The target, a bacterial 2Fe-2S ferredoxin-type domain-containing protein: MYTIKVKFEQKGLEPVTLTGIEPDQSLLEVCLDNGIELHHNCGAVCACSTCHLYVEKGMEHLEELSDKEEDFIDRAINPRLNSRLGCQCVLQDGSGEVEVTLPDQTQFLGE

The starting design, an 88-residue minibinder: PLPKFSDAEFARLMRDMEAFVRELQDLVDRVGAEEAMRQFDRRVERFYRRHGVSAERFASKEQAVTMKNAERFMTRRFMKRAEAHLLQ

Predicted structure:
Amino acid sequence: MYTIKVKFEQKGLEPVTLTGIEPDQSLLEVCLDNGIELHHNCGAVCACSTCHLYVEKGMEHLEELSDKEEDFIDRAINPRLNSRLGCQCVLQDGSGEVEVTLPDQTQFLGE
Amino acid sequence: PLPKFSDAEFARLMRDMEAFVRELQDLVDRVGAEEAMRQFDRRVERFYRRHGVSAERFASKEQAVTMKNAERFMTRRFMKRAEAHLLQ
């Protein structure tokens, strides 16, 4: 079981802590299932960069970064060393803590 | 033998590495892609030496995976800048 802390760059959004999260789910699925908006214009198949997020803690609990994911991260706004695509961040079997920051998504509304 | 990175030391390394990525991109602009590519390995090696980066220093799997991803990001951002410069 995982504890997932979700922080936001967008002002006015308070951090959310999700507990009891089962493995074998993407962080995109976890966000959507718990009412946290994370844009995903690509249908969660790693064909765009709109589910971009920053992994602050727990990168080792996520499936490895692939070359395909990196290509789409390069197209994201403000990519950083800890950038991932939420649809590709599948929680591996086990338990632990994961902390992410969602970028300010108000600029993605026109995609 | 150097002690393992504390969480605070590793966080500082990641911040310094982000700045270093920008310096590498600026290098492309200053000296051109071909010269920057000739200097890339030496500059990365110097950065690692200055900060004491080696496999023995990572205190956890989290640090090791994070560093692996950071190295991939650094290399891709540099190469994309160099390629863009050559295609200009």
């Amino acid at each position: 079981m995982y504890t997932i802390k979700v922080k936001f760059e967008q002002k006015g959004l308070e951090p959310v802590t999700l507990t009891g999260i089962e493995p074998d789910q993407s962080l995109l699925e976890v966000c959507l299932d718990n009412g946290i908006e994370l844009h995903h214009n690509c249908g969660a198949v790693c064909a765009c960069s709109t589910c971009h997020l920053y992994v602050e803690k727990g990168m080792e609990h996520l499936e490895e970064l692939s070359d395909k994911e990196e290509d789409f991260i390069d197209r994201a706004i403000n990519p950083r060393l800890n950038s991932r695509l939420g649809c590709q961040c599948v929680l591996q079997d086990g338990s632990g803590e994961v902390e992410v920051t969602l970028p300010d998504q108000t600029q993605f509304l026109g995609e | 033998p150097l002690p393992k990175f504390s969480d605070a030391e590793f966080a500082r390394l990641m911040r310094d590495m982000e700045a270093f990525v920008r310096e590498l991109q600026d290098l492309v602009d200053r000296v051109g892609a071909e010269e920057a590519m000739r200097q890339f390995d030496r500059r990365v090696e110097r950065f690692y030496r200055r900060h004491g980066v080696s496999a023995e220093r990572f205190a956890s799997k989290e640090q090791a995976v994070t560093m692996k991803n950071a190295e991939r990001f650094m290399t891709r951002r540099f190469m994309k800048r160099a390629e863009a410069h050559l295609l200009q």

The site was a largely acidic stretch of helix, strand and loop. The binder's third helix ran along it, passing target M59, E60 and L65 and pairing lysine and arginine side chains with target E64, D67, E70, D71 and D74. Its first helix joined the third around L81, in the target's P79–L81 loop. All structures and outcomes here were computed, and none was checked by experiment. Each mutant was made from the best design so far, the incumbent, and every swap refers to a binder position.

T66→Y replaced a third-helix threonine that only grazed target M59. The mutant was expected to be a stronger binder and became the incumbent. The tyrosine lay against M59 and hydrogen-bonded to the target backbone at V55, E56 and K57, while binder E18 gained a salt bridge to target R80. The long ring probably carried its hydroxyl to a strand that threonine could not reach.

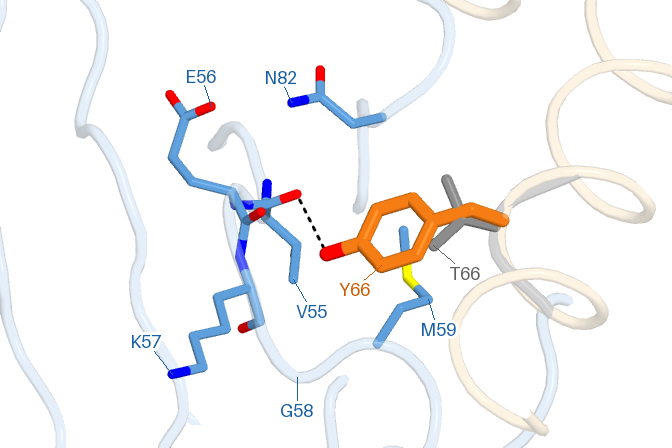
T66→Y beside target V55–M59 and N82, with the old side chain in gray, the new one in orange and target residues in blue. Throughout, dashed lines are the polar contacts of just the one model drawn; the text goes by what most predictions agree on, which may be fewer bonds.

In the first helix, E18→M exchanged the glutamate that rested on target R80 and L81 and paired with the arginine. A weaker binder was predicted, so glutamate stayed. Methionine kept only the contact with L81, suggesting that extra hydrophobicity could not replace what glutamate did at R80.

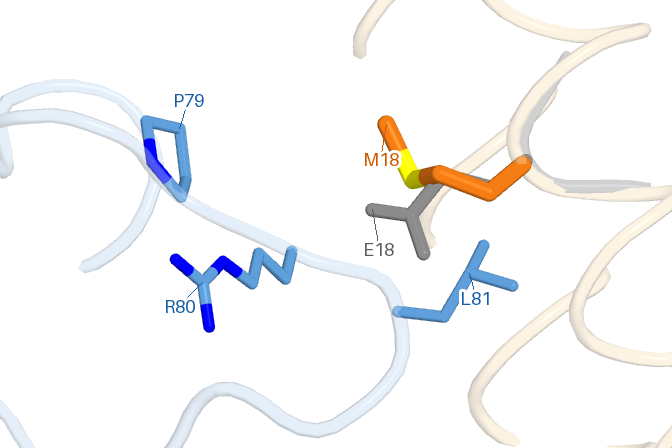
E18→M next to target P79, R80 and L81.

E62→N changed a third-helix glutamate that hydrogen-bonded to the backbone of target G58 and sat against the like-charged target E60. This mutant was expected to bind far more weakly and was dropped. It could not be placed reliably on the target. Perhaps the shorter amide missed the backbone bond, and that outweighed any relief from repulsion.

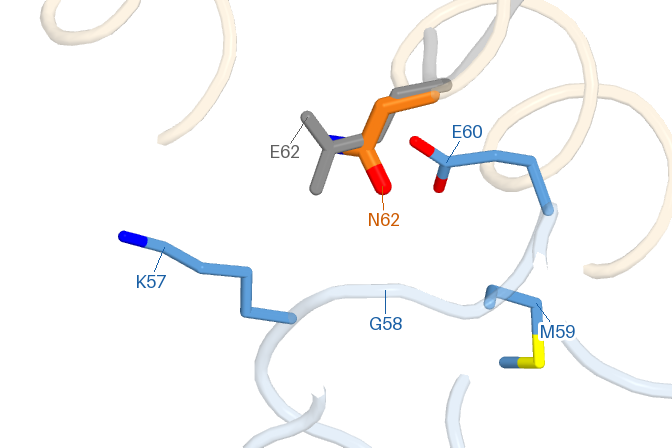
E62→N with target K57, G58, M59 and E60.

Y66→L/N69→R/F73→R altered the middle of the third helix, where the tyrosine held the target's V55–K57 backbone, the asparagine brushed target M59, L65 and L81, and the phenylalanine covered the P79–L81 loop. The prediction was for a much weaker binder, and the incumbent stood. No dependable complex emerged. Losing the hydroxyl and pushing charges toward hydrophobic residues could both have hurt, but their effects were not separated.

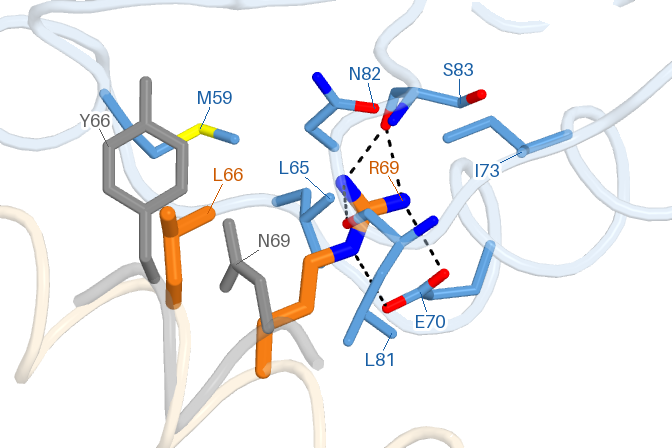
N69→R and Y66→L among target residues including M59, L65, E70 and L81.

M14→L swapped a first-helix methionine at the fringe of target L81. Expected binding was about the same, and the swap was not kept. Leucine settled against L81, but the salt bridge between binder E18 and target R80 disappeared, so a gain and a loss may have cancelled.

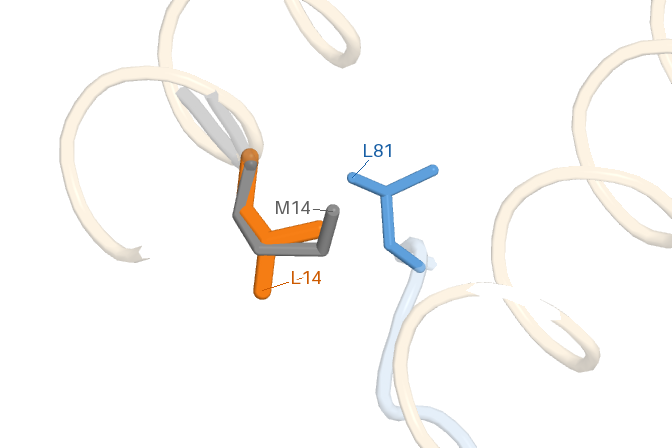
M14→L beside target L81.

N69→Y put a ring in place of the asparagine that lightly touched target M59, L65 and L81. Predicted to be a stronger binder, this mutant took over as incumbent. The tyrosine packed against M59 and L65 and hydrogen-bonded to the L65 backbone, although binder R72 stopped leaning on that leucine. It likely filled a loose hydrophobic space while satisfying a backbone polar group.

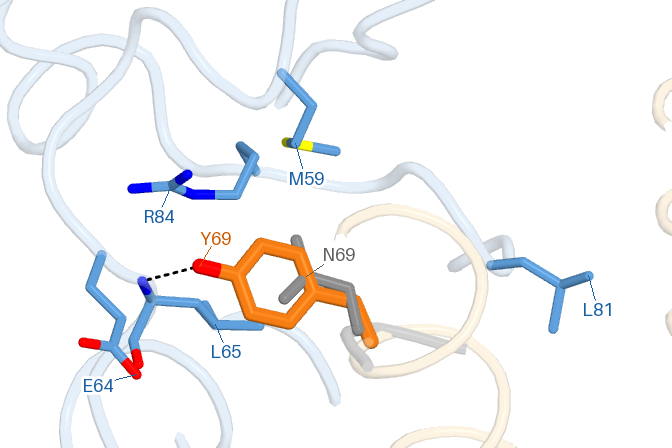
N69→Y with target M59, E64, L65, L81 and R84.

Further along that helix, R76→K exchanged an arginine that lay on target E70 and formed a salt bridge with target D74. The mutant was expected to be a weaker binder and was set aside. Lysine paired with target D71 instead, and binder R72 regained its packing on target L65. Charge alone seemed insufficient, perhaps because arginine's longer reach and broad head could span both original partners.

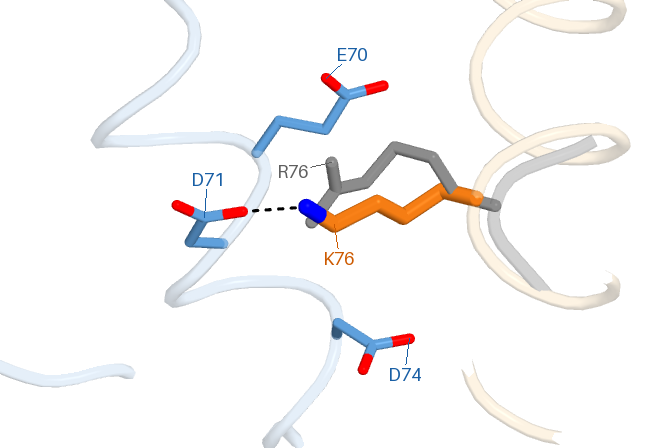
R76→K facing target E70, D71 and D74.

Y66→T restored the original threonine where tyrosine was bonding to the target's V55–K57 backbone and resting on V55 and M59. Predicted binding weakened, and tyrosine remained. Threonine hardly reached M59, and a new contact between binder E62 and target K57 apparently did not make up for the lost bonds.

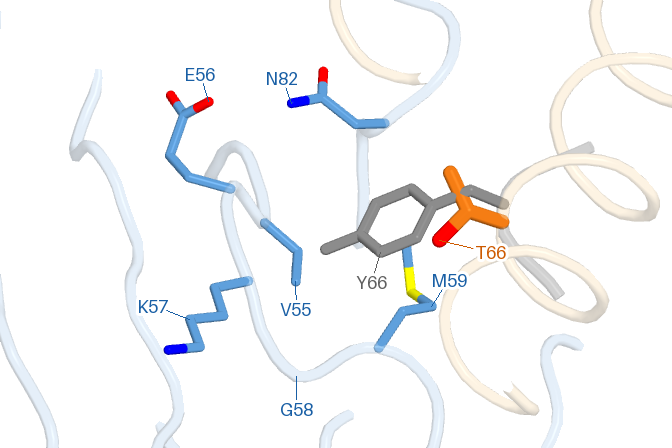
Y66→T beside target V55–M59 and N82.

K61→R/F73→L/R77→Q changed a lysine lying on target E60, the phenylalanine over the target's P79–L81 loop, and an arginine paired with target D74, all in the third helix. The combination was expected to be a weaker binder and was not carried forward. The new arginine still met E60, but leucine shifted to target L65, I73 and L81, and glutamine merely skimmed the loop. Binder V21, Y66 and R72 picked up packing elsewhere. Poorer coverage of the loop was a plausible cause, though no swap was isolated.

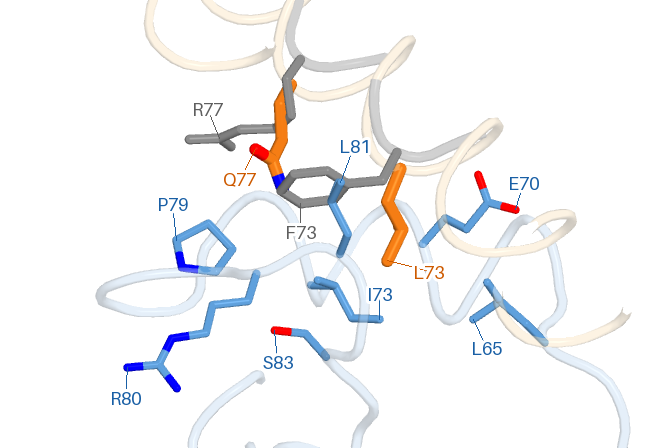
F73→L and R77→Q near target residues including L65, I73 and P79–L81.

V21→I/Q39→E/R77→Q involved a first-helix valine just touching target L81, a second-helix glutamine with no lasting target contact, and again the arginine paired with target D74. The result was expected to be a stronger binder, and all three swaps were kept. Neither isoleucine nor glutamate engaged the target steadily. The new glutamine hydrogen-bonded to D74, binder K80 traded packing on D74 for a bond to its backbone, and binder E18 lost its packing on target R80. The rearrangement around D74 may have helped, but the credit belonged to the set.

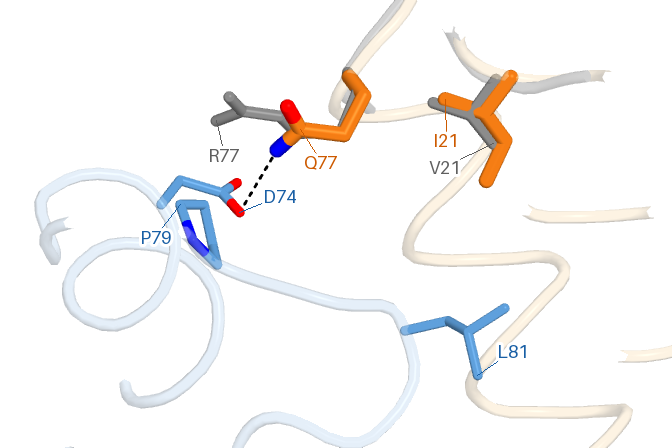
R77→Q and V21→I with target D74, P79 and L81.

E18→H/K68→T/R72→E replaced the glutamate on target L81, a lysine paired with target E64, and an arginine that held target E70 and the L65 backbone. A far weaker binder was predicted, leaving the incumbent in place. The mutant had no trustworthy docked position. Removing two positive charges and adding a negative one opposite an acidic patch probably caused repulsion, although the individual contributions were unknown.

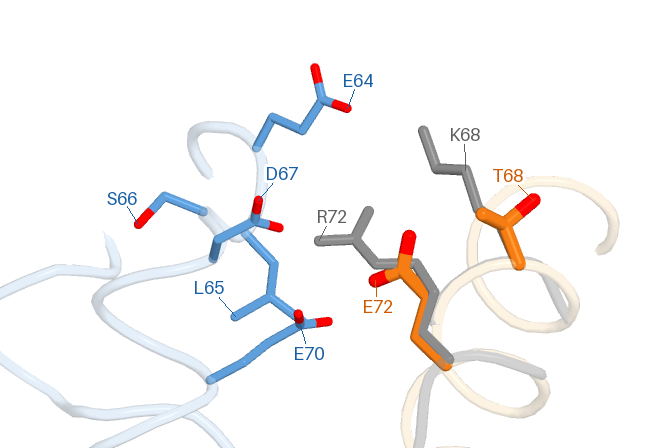
R72→E and K68→T, overlaid on the earlier design's pose, near target E64–D67 and E70.

P1→G changed the binder's N-terminal residue, which had no stable partner on the target. Predicted binding was essentially unchanged, and proline stayed. Glycine found no partner either, as seemed reasonable for a chain end outside the interface.

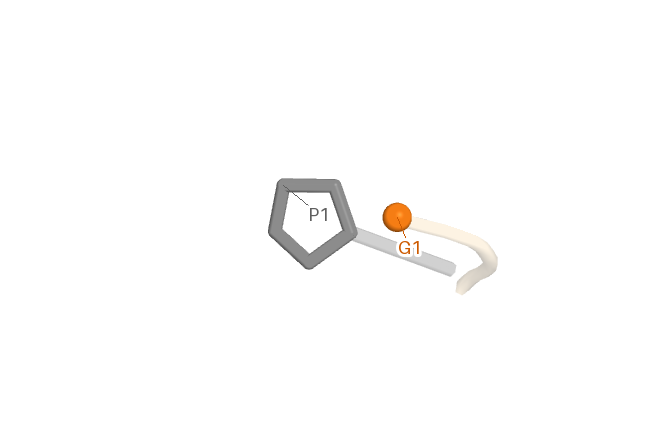
P1→G, with no target residue near enough to draw.

Q25→E added a charge at a first-helix position that made no persistent target contact. The mutant was expected to bind about as well as the incumbent and was not adopted. The glutamate also stayed clear of the target. Binder E18 gained packing on target R80 and a bond to the L81 backbone, without evident benefit.

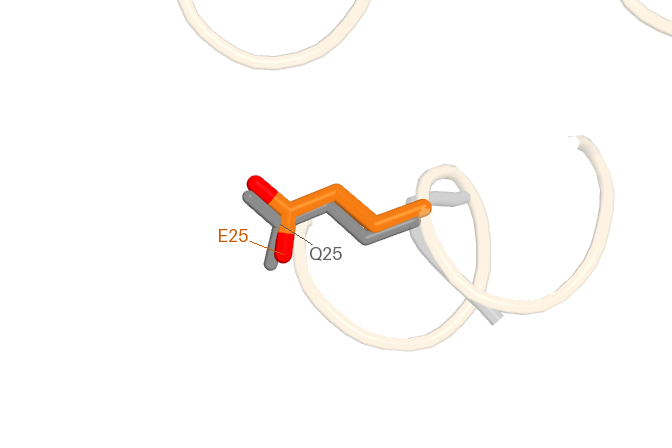
Q25→E, with no target residue within drawing range.

M14→L was tried on the current incumbent, where the methionine still only brushed target L81. Neither a stronger nor a weaker binder was expected, so methionine remained. Leucine again packed against L81, this time with no loss elsewhere, which suggested that the added contact was simply worth little.

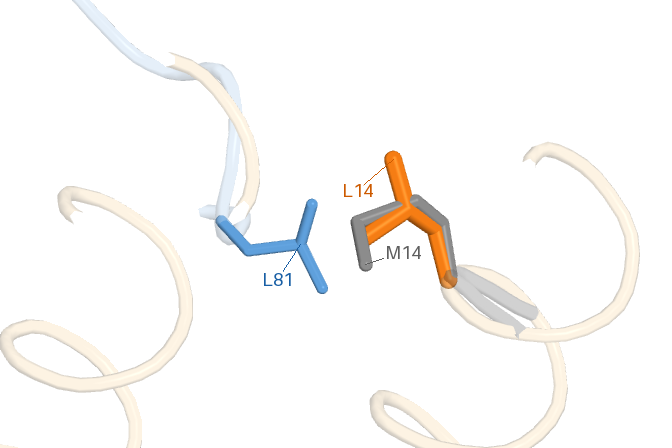
M14→L and target L81.

R49→E reversed a charge in the second helix, at a residue with no regular contact with the target. This mutant was expected to be a stronger binder and replaced the incumbent. Glutamate made no steady contact either, so the contacts did not explain the result. An effect on the binder's own fold or charge balance was conceivable.

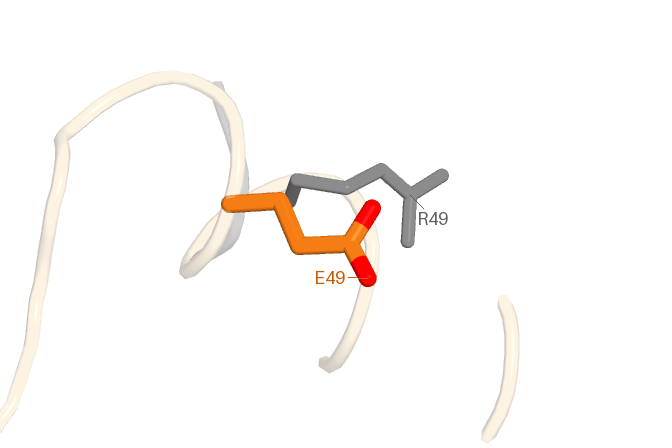
R49→E, with no target residue close enough to appear.

E62→S/V65→I/R76→P changed the glutamate bonded to the target's G58 backbone, a valine resting on target M59 and E60, and the arginine now bridging target E70 and D74. Expected binding was much weaker, and the mutant was discarded. No convincing bound arrangement was found. Proline may have disrupted the helix as well as removing the salt bridges, and serine may have fallen short of G58, but blame could not be apportioned.

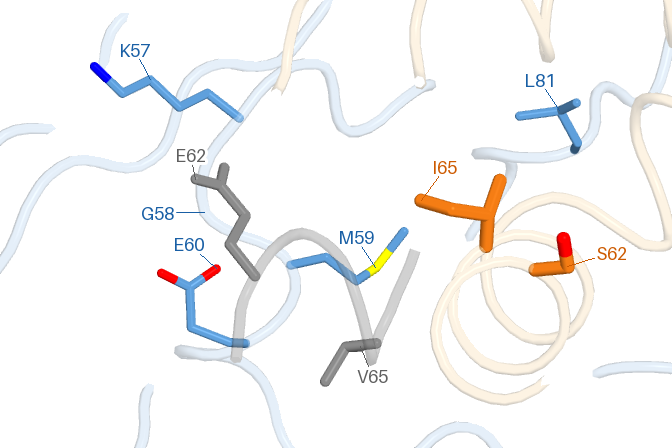
E62→S and V65→I, overlaid on the earlier design's pose, with target K57–E60 and L81.

Y66→T again exchanged the tyrosine that lay on target M59 and bonded to the V55–K57 backbone. The mutant was expected to be a weaker binder, and the incumbent held. Threonine made only glancing contact with M59, supporting the inference that this position needed reach.

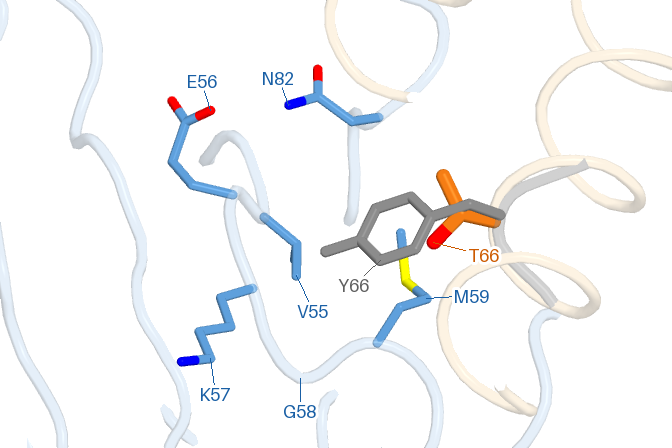
Y66→T with target V55–M59 and N82.

The best design overall carried V21→I/Q39→E/R49→E/T66→Y/N69→Y/R77→Q and was expected to be a far stronger binder than the start, with a confidently modelled interface.

Its sequence: PLPKFSDAEFARLMRDMEAFIRELQDLVDRVGAEEAMREFDRRVERFYERHGVSAERFASKEQAVYMKYAERFMTRQFMKRAEAHLLQ

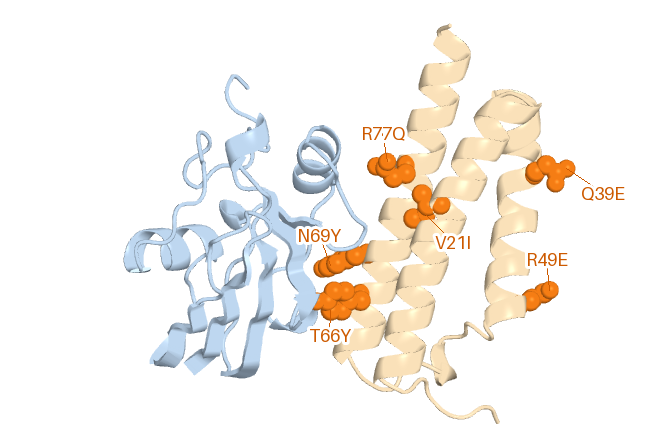
The whole final complex, with the target in pale blue, the binder in pale orange and side chains that differ from the start as orange spheres.

The predictions favored a binder whose third helix combined aromatic packing with hydrogen bonds to the target backbone. The clearest gains at the interface came from tyrosines at binder positions 66 and 69, which both lay on target M59 and reached the backbone at V55–K57 and L65, respectively. Single swaps also supported glutamate at binder position 62 for target G58, glutamate at 18 for target R80, and arginine rather than lysine at 76 for target E70 and D74.

Combined swaps gave less direct support for binder F73 over the target's P79–L81 loop, and for positive side chains at binder positions 68 and 72 opposite target E64, D67 and E70. A neutral hydrogen-bonding residue was acceptable at binder position 77, while the swaps at 1, 14 and 25 made little difference. The predictions argued against shortening the side chains that reached the target backbone and, more tentatively, against charges in the hydrophobic center, acids facing the acidic patch and proline within the binding helix.